# A minibinder against a polymer-forming cytoskeletal protein from Archaeoglobales

The starting design is a helical minibinder of 89 residues that lies across strands and loops of its target, a polymer-forming cytoskeletal protein from Archaeoglobales. All structures and binding changes described here are computed, and none has been checked by experiment.

Target sequence: MFMVDRERSVAIVRNGGVVTRHLRFDGKILAGLRVIFWGNIEAKDVYLGKGCVVMGRITCDRAVIGACTRFNEIFADEVLIQGRCLGRYVKARNVHIAEGCVIGEVEADEKIVIDGNSKLGKLNAKKILASSEGGGGET

Starting binder: DPFDIGLDKAKIVLAIKNGESEKSIKKKIRKLLKKFGLTKKKKVKSYYKYVKRNLDFYSEKVREALKALDAAETEEEKKAAKDELNSLV

A model of the two together, with the target as the first chain:
């Protein structure tokens, strides 16, 4: 289920939605929990809730990827990936990766920040900052 | 490789193009969607309809990418062909 507020430039996909076409929206896309995208997403900002699936490419300025989301590839300027995500490829200027992620390749023009343990195949950036404390810490 | 879904997608596209049975095609779709935790019948049917909607476009692109992969001699050429397959949706 898909709703658009053109005055605020916001498009909303409700929890459990299945998007069966490529999305292109000149604004913010807000997806709820467990949303599935078969195709591509192109927007200014992309916000995904927990447990989403994106089979195509996300292209945007800023992406916030909810925990336990599975994605193919992300091309953005700023990317925040919450915990336990799985994805093939990320390219951005800055990338922040929370704990428990599995990502094949991450390229950042400037910086990659890694909180906690993740399985990251290839990393390429001017600066890579890693912490063992993760977003929630151990206890 | 859980990240390399391009061959799985290519097999599905070609199976539809070549007139394989719906049962065979849905089995291939379940194999791909298992990598995403999406094996329920509704999801398999939804993806099948999605691929069929775009079949002619993707069948030509898939064929070209598979030829490039088969002909590749360097790791750079192999990577380019695999990236093309993984980017088709």
């Amino acid at each position: 289920m898909f709703m658009v507020d053109r005055e605020r430039s916001v498009a909303i996909v409700r929890n459990g939605g299945v998007v069966t076409r490529h999305l292109r929206f000149d604004g913010k896309i807000l997806a709820g929990l467990r949303v599935i995208f078969w195709g591509n997403i192109e927007a200014k900002d992309v916000y995904l809730g927990k447990g989403c699936v994106v089979m195509g490419r996300i292209t945007c300025d800023r992406a916030v990827i909810g925990a336990c989301t599975r994605f193919n590839e992300i091309f953005a300027d700023e990317v925040l990936i919450q915990g336990r995500c799985l994805g093939r490829y990320v390219k951005a200027r800055n990338v922040h990766i929370a704990e428990g992620c599995v990502i094949g390749e991450v390229e950042a023009d400037e910086k990659i920040v890694i909180d906690g343990n993740s399985k990251l195949g290839k990393l390429n950036a001017k600066k890579i900052l890693a912490s063992s404390e993760g977003g929630g810490g151990e206890t | 490789d859980p990240f390399d879904i391009g061959l799985d997608k290519a097999k599905i596209v070609l199976a539809i193009k070549n007139g394989e049975s719906e049962k065979s095609i849905k089995k291939k779709i379940r194999k791909l969607l298992k990598k995403f935790g999406l094996t329920k019948k509704k999801k398999v049917k939804s993806y099948y309809k999605y691929v069929k909607r775009n079949l002619d476009f993707y069948s030509e692109k898939v064929r070209e990418a598979l030829k490039a992969l088969d002909a590749a001699e360097t790791e750079e050429e192999k990577k380019a062909a695999k990236d093309e397959l993984n980017s088709l949706v």

The binder's Leu32, Leu33 and Phe36 in helix 2, Leu38 in the following loop, and Lys43, Ser46, Tyr47 and Tyr50 in helix 3 cover a largely nonpolar target patch that includes Ile36, Trp38, Val53 and Met55. Binder Arg53 hydrogen-bonds to the backbone of target Thr20. Binder Phe3 and helix 4 meet the region around target Arg88.

Each trial modifies the reference, the best design so far, and is compared with it.

## 1. Phe3 and Leu38

Isoleucine in place of Phe3, with tyrosine in place of Leu38, gives a large predicted loss. Both are binder loop positions. Ile3 still rests on the target's Leu86, Gly87 and Arg88. Tyr38 keeps target Ile36 and Val53 but loses Trp38, suggesting that a rigid ring fits here less well than leucine, though either substitution could be responsible.

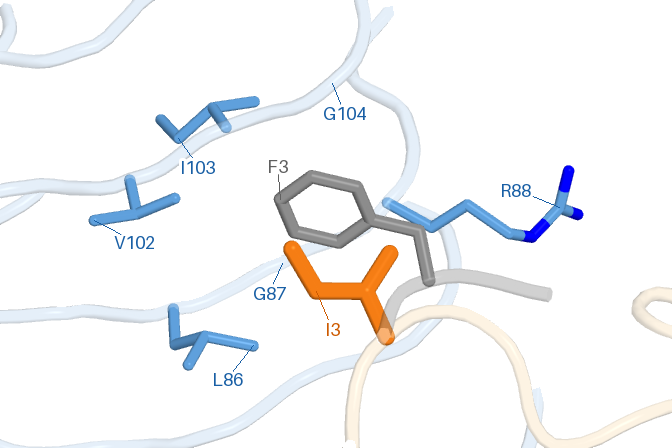
Isoleucine in place of Phe3 near target Leu86, Gly87 and Arg88, with the old side chain gray, the new one orange and target residues blue. In every panel, a dashed line is a polar contact in that particular model; only those that persist from model to model count as bonds in the text.

## 2. Phe3 and Arg53

With glutamine in place of Phe3 and glutamate in place of Arg53, predicted affinity falls. Polar Gln3 only grazes target Arg88, and Glu53 cannot donate arginine's hydrogen bond to the target's Thr20 backbone. Binder Lys9 and Leu33 pick up contacts with target Met55, but the contacts with target Arg70 and the salt bridge from binder Asp83 to target Arg88 disappear.

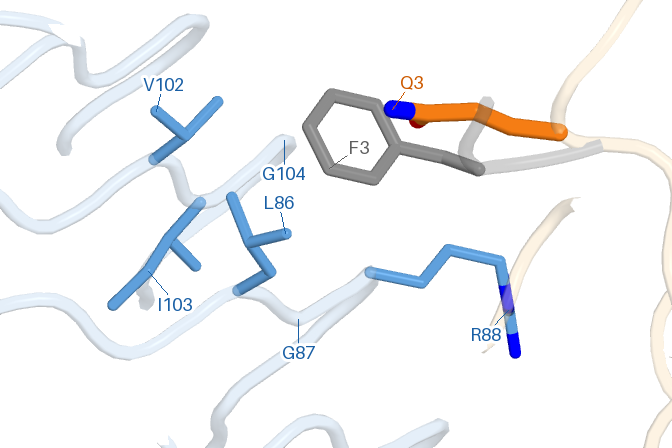
Glutamine in place of Phe3, with target Leu86, Gly87 and Arg88.

## 3. Lys34 and Tyr47

Glutamate in place of Lys34 and isoleucine in place of Tyr47 make a far poorer predicted binder, with no reliable docking position. In the reference, Lys34 of helix 2 hardly reaches target Arg70, whereas Tyr47 lies against target Trp38 and Met55. Loss of that broad ring is the likelier cause, although it is not tested alone.

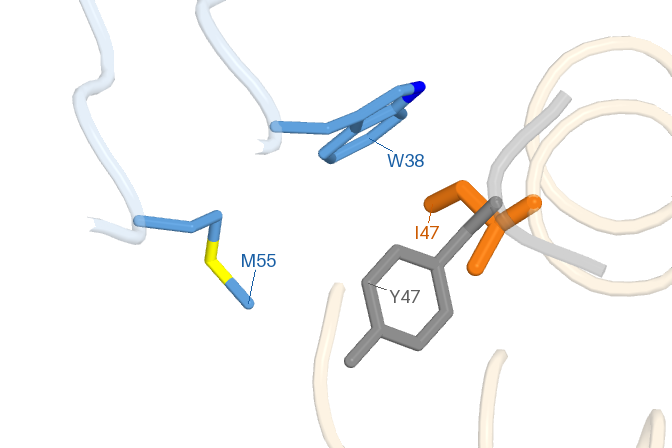
Isoleucine in place of Tyr47, laid onto the reference pose beside target Trp38 and Met55.

## 4. Tyr50 and Asn86

Glutamate in place of Tyr50, together with glycine in place of Asn86, is predicted to be very harmful. The variant cannot be placed with confidence. Tyr50 normally covers target Thr20 and Trp38, while Asn86 in helix 4 bonds to the target's Asn72 backbone and leans on Arg88. A carboxylate probably suits the indole surface poorly, and glycine leaves no side chain to make contacts.

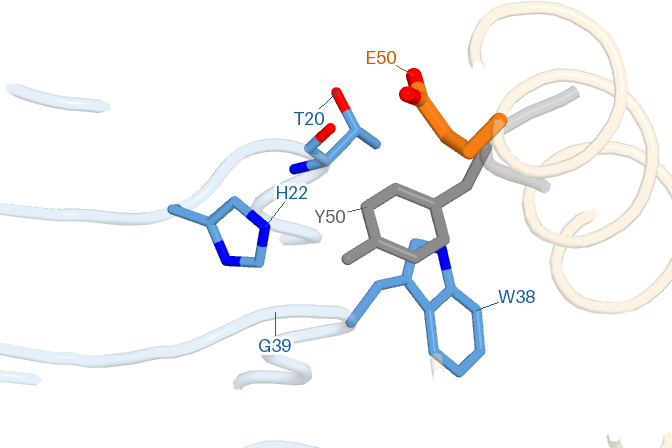
Glutamate in place of Tyr50, overlaid on the reference pose with target Thr20 and Trp38.

## 5. Leu33 and Val89

Predicted affinity falls sharply with lysine in place of Leu33 and isoleucine in place of Val89. No dependable pose emerges. In the reference, Leu33 touches target Trp38, and the terminal Val89 sits against target His22, Gly39 and Gly56. A charge within the nonpolar patch may be costly, as may extra bulk at the terminus.

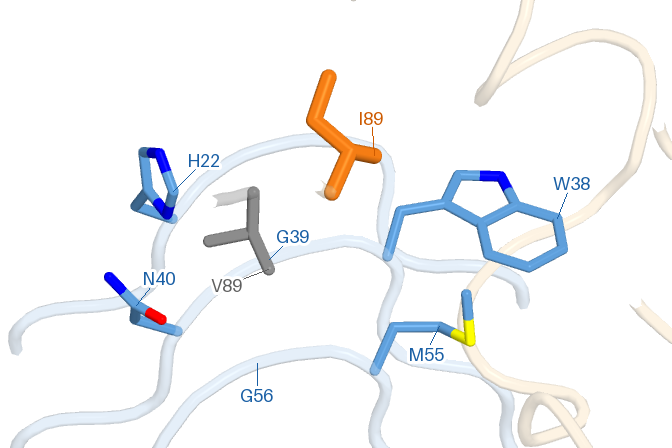
Isoleucine in place of Val89, superimposed on the reference pose near target His22, Gly39 and Gly56.

## 6. Ile29 and Lys82

Valine in place of Ile29 and arginine in place of Lys82 bring a predicted gain. These positions, in helices 2 and 4, have no persistent target contact before or after, and binder Leu32 loses its contact with target Met55. The contacts do not explain the gain. Both substitutions enter the reference.

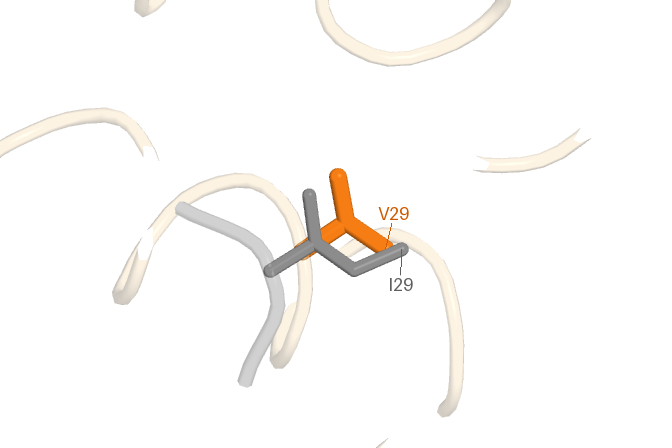
Valine in place of Ile29, with no target residue near enough to draw.

## 7. Phe36 and Tyr50

Methionine in place of both Phe36 and Tyr50 produces a large predicted loss and leaves the binding mode uncertain. The reference sets Phe36 against target Val53, Met55 and Arg70, and Tyr50 against target Thr20 and Trp38. Methionine is hydrophobic but flexible, so at least one of these sites may need the flat shape of a ring.

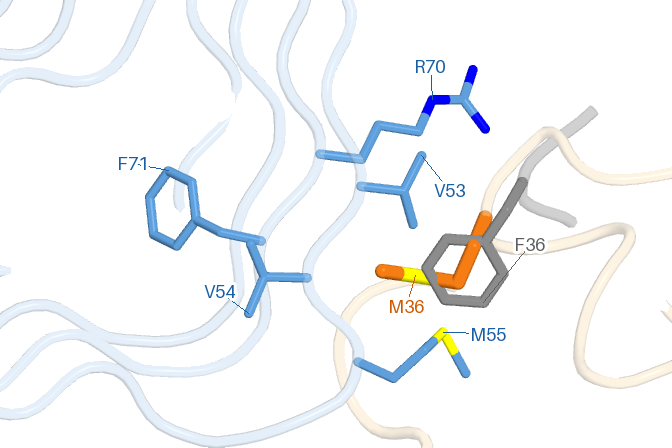
Methionine in place of Phe36, with target Val53, Met55 and Arg70.

## 8. Tyr47 and Asn86

A design with phenylalanine in place of Tyr47 and aspartate in place of Asn86 is a poorer predicted binder. The pose shifts. Phe47 keeps target Trp38 and Met55 and adds Val18 and Ile36, while Asp86 trades target Asn72 and Arg88 for a backbone bond with Asn40. Other contacts form, but binder Phe3 leaves target Leu86 and Gly87. The new contacts apparently do not repay those lost.

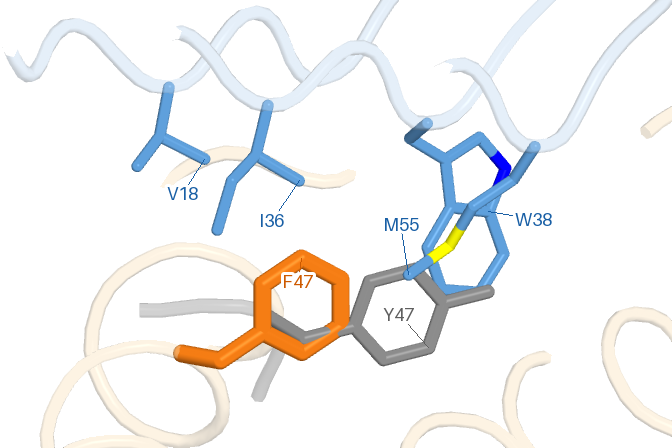
Phenylalanine in place of Tyr47, with the old binder laid onto the new pose beside target Val18, Ile36, Trp38 and Met55.

## 9. Ile5

Leucine in place of Ile5 is predicted to be harmful. Both isomers only brush target Met55 from helix 1, so the contacts offer no explanation. The different branching might alter packing within the binder.

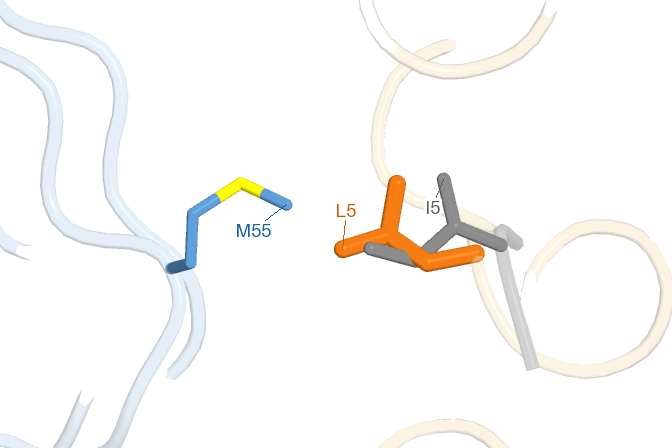
Leucine in place of Ile5, near target Met55.

## 10. Phe36 and Ser87

With tyrosine in place of Phe36 and arginine in place of Ser87, predicted affinity falls steeply. Tyr36 retains phenylalanine's partners. In helix 4, Ser87's hydrogen bonds to target Glu73 and Arg88 give way to a backbone bond and packing between Arg87 and target Arg57, bringing like charges together. The pose shifts, and binder Lys43 and Val89 lose contacts. Bulk and repulsion at position 87 are plausible causes, though the added hydroxyl at 36 may contribute.

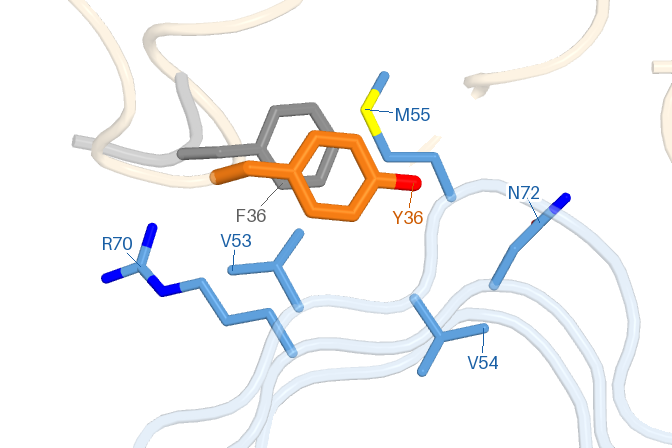
Tyrosine in place of Phe36, with target Val53, Met55 and Arg70.

## 11. Ser46 and Arg53

Aspartate in place of Ser46 and methionine in place of Arg53 cause a large predicted loss, and the complex has no trustworthy arrangement. In the reference, Ser46 both touches and hydrogen-bonds to target Trp38, and Arg53 bonds to the target's Thr20 backbone. Aspartate may be too large or too charged beside the indole, and methionine's side chain has no donor group.

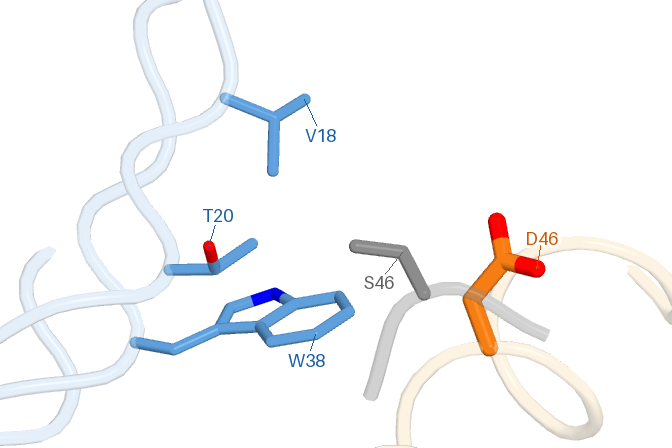
Aspartate in place of Ser46, with target Val18, Thr20 and Trp38.

## 12. Lys9

Phenylalanine in place of Lys9 is predicted to be helpful. Neither residue makes lasting target contact from helix 1. Elsewhere, binder Leu32 and Leu33 gain target Met55 and binder Lys43 gains target Trp38, while binder Phe36 leaves target Arg70 and binder Val89 leaves target His22 and Gly39. The effect seems indirect, perhaps a better seating of the helices on the nonpolar patch. Phe9 is carried forward.

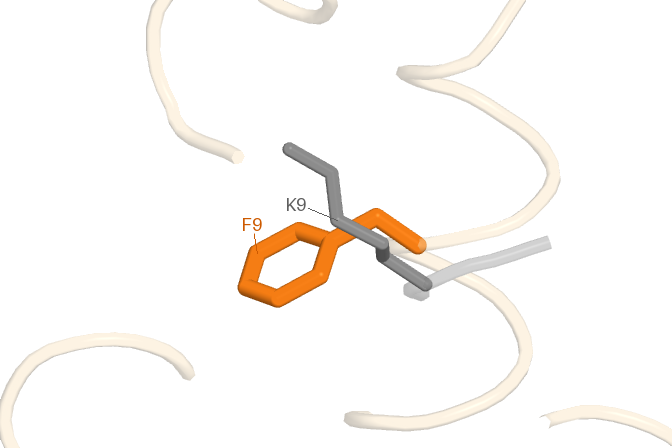
Phenylalanine in place of Lys9, with no target residue close enough to show.

## 13. Leu32 and Arg53

Methionine in place of Leu32, paired with glutamine in place of Arg53, makes a much poorer predicted binder. Met32 scarcely meets target Met55, where leucine packed, and binder Leu33 loses that partner too. Gln53 only skims target Thr20, probably being too short to preserve the backbone bond. Two neighborhoods loosen at once, and their effects cannot be separated.

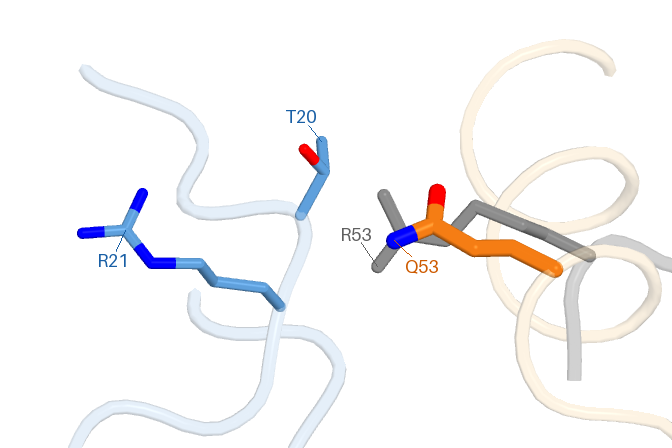
Glutamine in place of Arg53, with target Thr20 and Arg21.

## 14. Leu32 and Tyr50

A large predicted loss follows from alanine in place of Leu32 and isoleucine in place of Tyr50. The variant finds no convincing pose. Alanine is probably too short for Leu32's contact with target Met55. Isoleucine lacks both the ring that Tyr50 lays on target Thr20 and Trp38 and the hydroxyl for its hydrogen bond to target His22 in this reference.

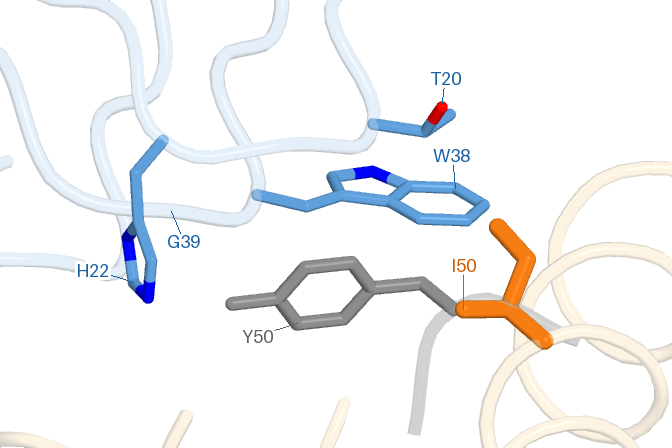
Isoleucine in place of Tyr50, laid onto the reference pose with target Thr20, His22 and Trp38.

## 15. Lys43 and Phe57

Predicted affinity rises with glutamine in place of Lys43 and glutamate in place of Phe57, both in helix 3. Gln43 keeps target Ile36 and Trp38 but releases Val18. Glu57 lightly touches target His22, where phenylalanine had no stable contact. Binder Ser87 switches a hydrogen bond from target Arg88 to Arg57, and binder Tyr50 loses its bond to target His22. Removing a charge beside the nonpolar patch may help, but neither substitution is isolated. Both join the reference.

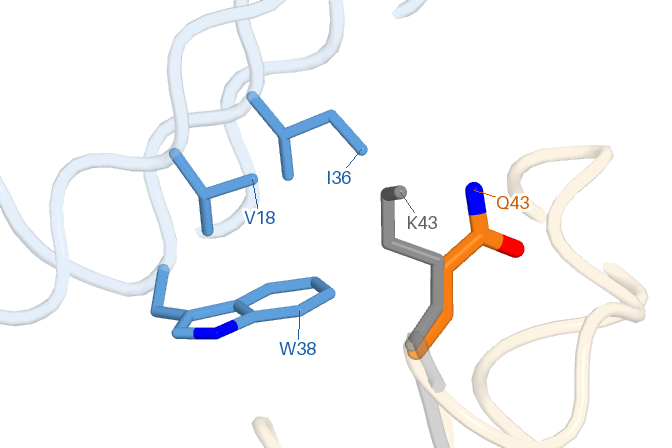
Glutamine in place of Lys43, with target Val18, Ile36 and Trp38.

## 16. Glu57 and Lys79

Glycine in place of Glu57 and arginine in place of Lys79 are predicted to be harmless, with no clear gain. Gly57 gives up the faint contact with target His22. In helix 4, Lys79 grazes target Glu105, whereas Arg79 approaches the like charge of target Lys122. Binder Ser87 loses its bond to target Arg57. These interactions appear to matter little, unless the effects cancel. The reference is unchanged.

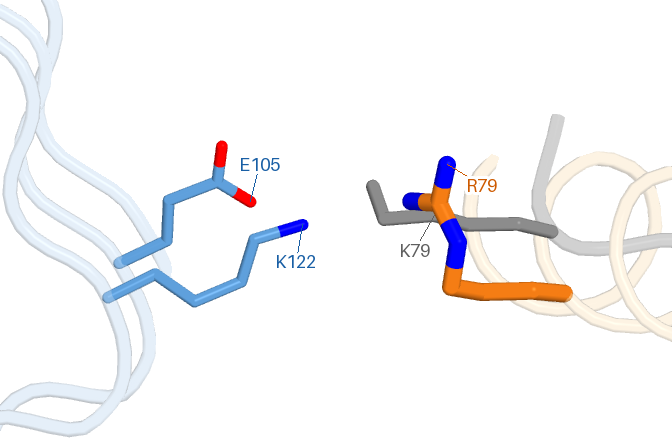
Arginine in place of Lys79, with target Glu105 and Lys122.

## 17. Ser87

Tyrosine in place of Ser87 is predicted to be very harmful. Serine hydrogen-bonds to target Arg57 and Glu73, while tyrosine only packs against target Glu73 and Arg88. This lone substitution suggests that the charged site suits a small polar side chain, consistent with the predicted loss when arginine occupied it.

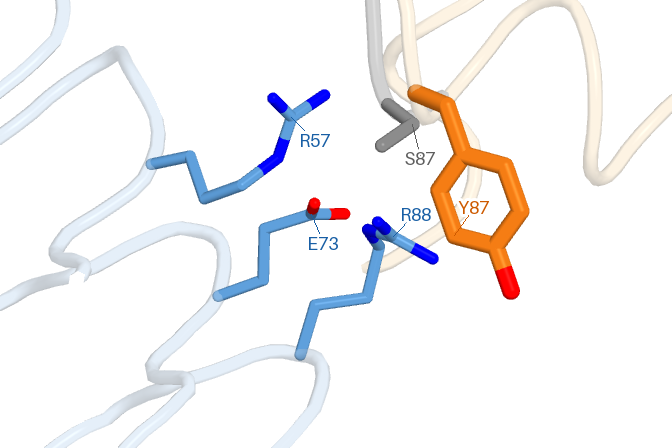
Tyrosine in place of Ser87, with target Arg57, Glu73 and Arg88.

## What the target asks of a binder

The best design is that of trial 15, carrying Phe9, Val29, Gln43, Glu57 and Arg82. It is a far better predicted binder than the start, and its interface is modelled with confidence.

Final binder: DPFDIGLDFAKIVLAIKNGESEKSIKKKVRKLLKKFGLTKKKQVKSYYKYVKRNLDEYSEKVREALKALDAAETEEEKKAARDELNSLV

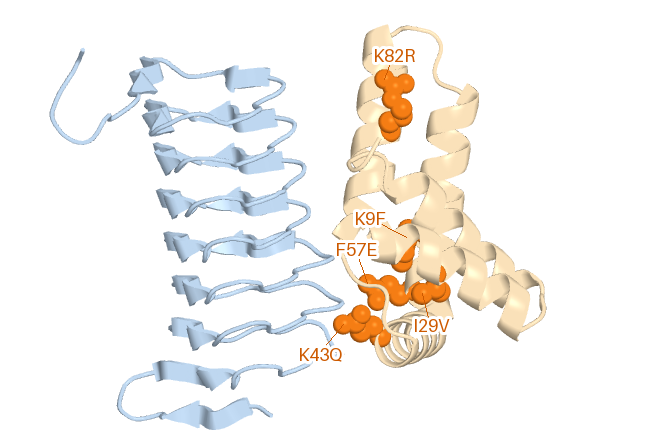
The final complex, with the target pale blue, the binder pale orange and side chains that differ from the start as orange spheres.

The predictions favor close nonpolar cover of the target's Trp38 and Met55 and the neighboring Ile36 and Val53. The binder supplies it with leucines at 32, 33 and 38 and rings at Phe36, Tyr47 and Tyr50, joined by a neutral Gln43 and a small, hydrogen-bonding Ser46. Binder Phe3 covers a second patch, formed by target Leu86 to Arg88 and Val102 to Gly104, and binder Ile5 rests on target Asn72.

Around these patches, the predictions favor a long donor at binder position 53 for the target's Thr20 backbone, asparagine at 86 for the Asn72 backbone, and serine at 87 for Glu73. They disfavor bulk at 87, charges introduced against Trp38, and the removal of interface rings, although most of this evidence comes from paired substitutions. The predicted gains come mainly from positions at or beyond the edge of the interface, with the central side chains left in place.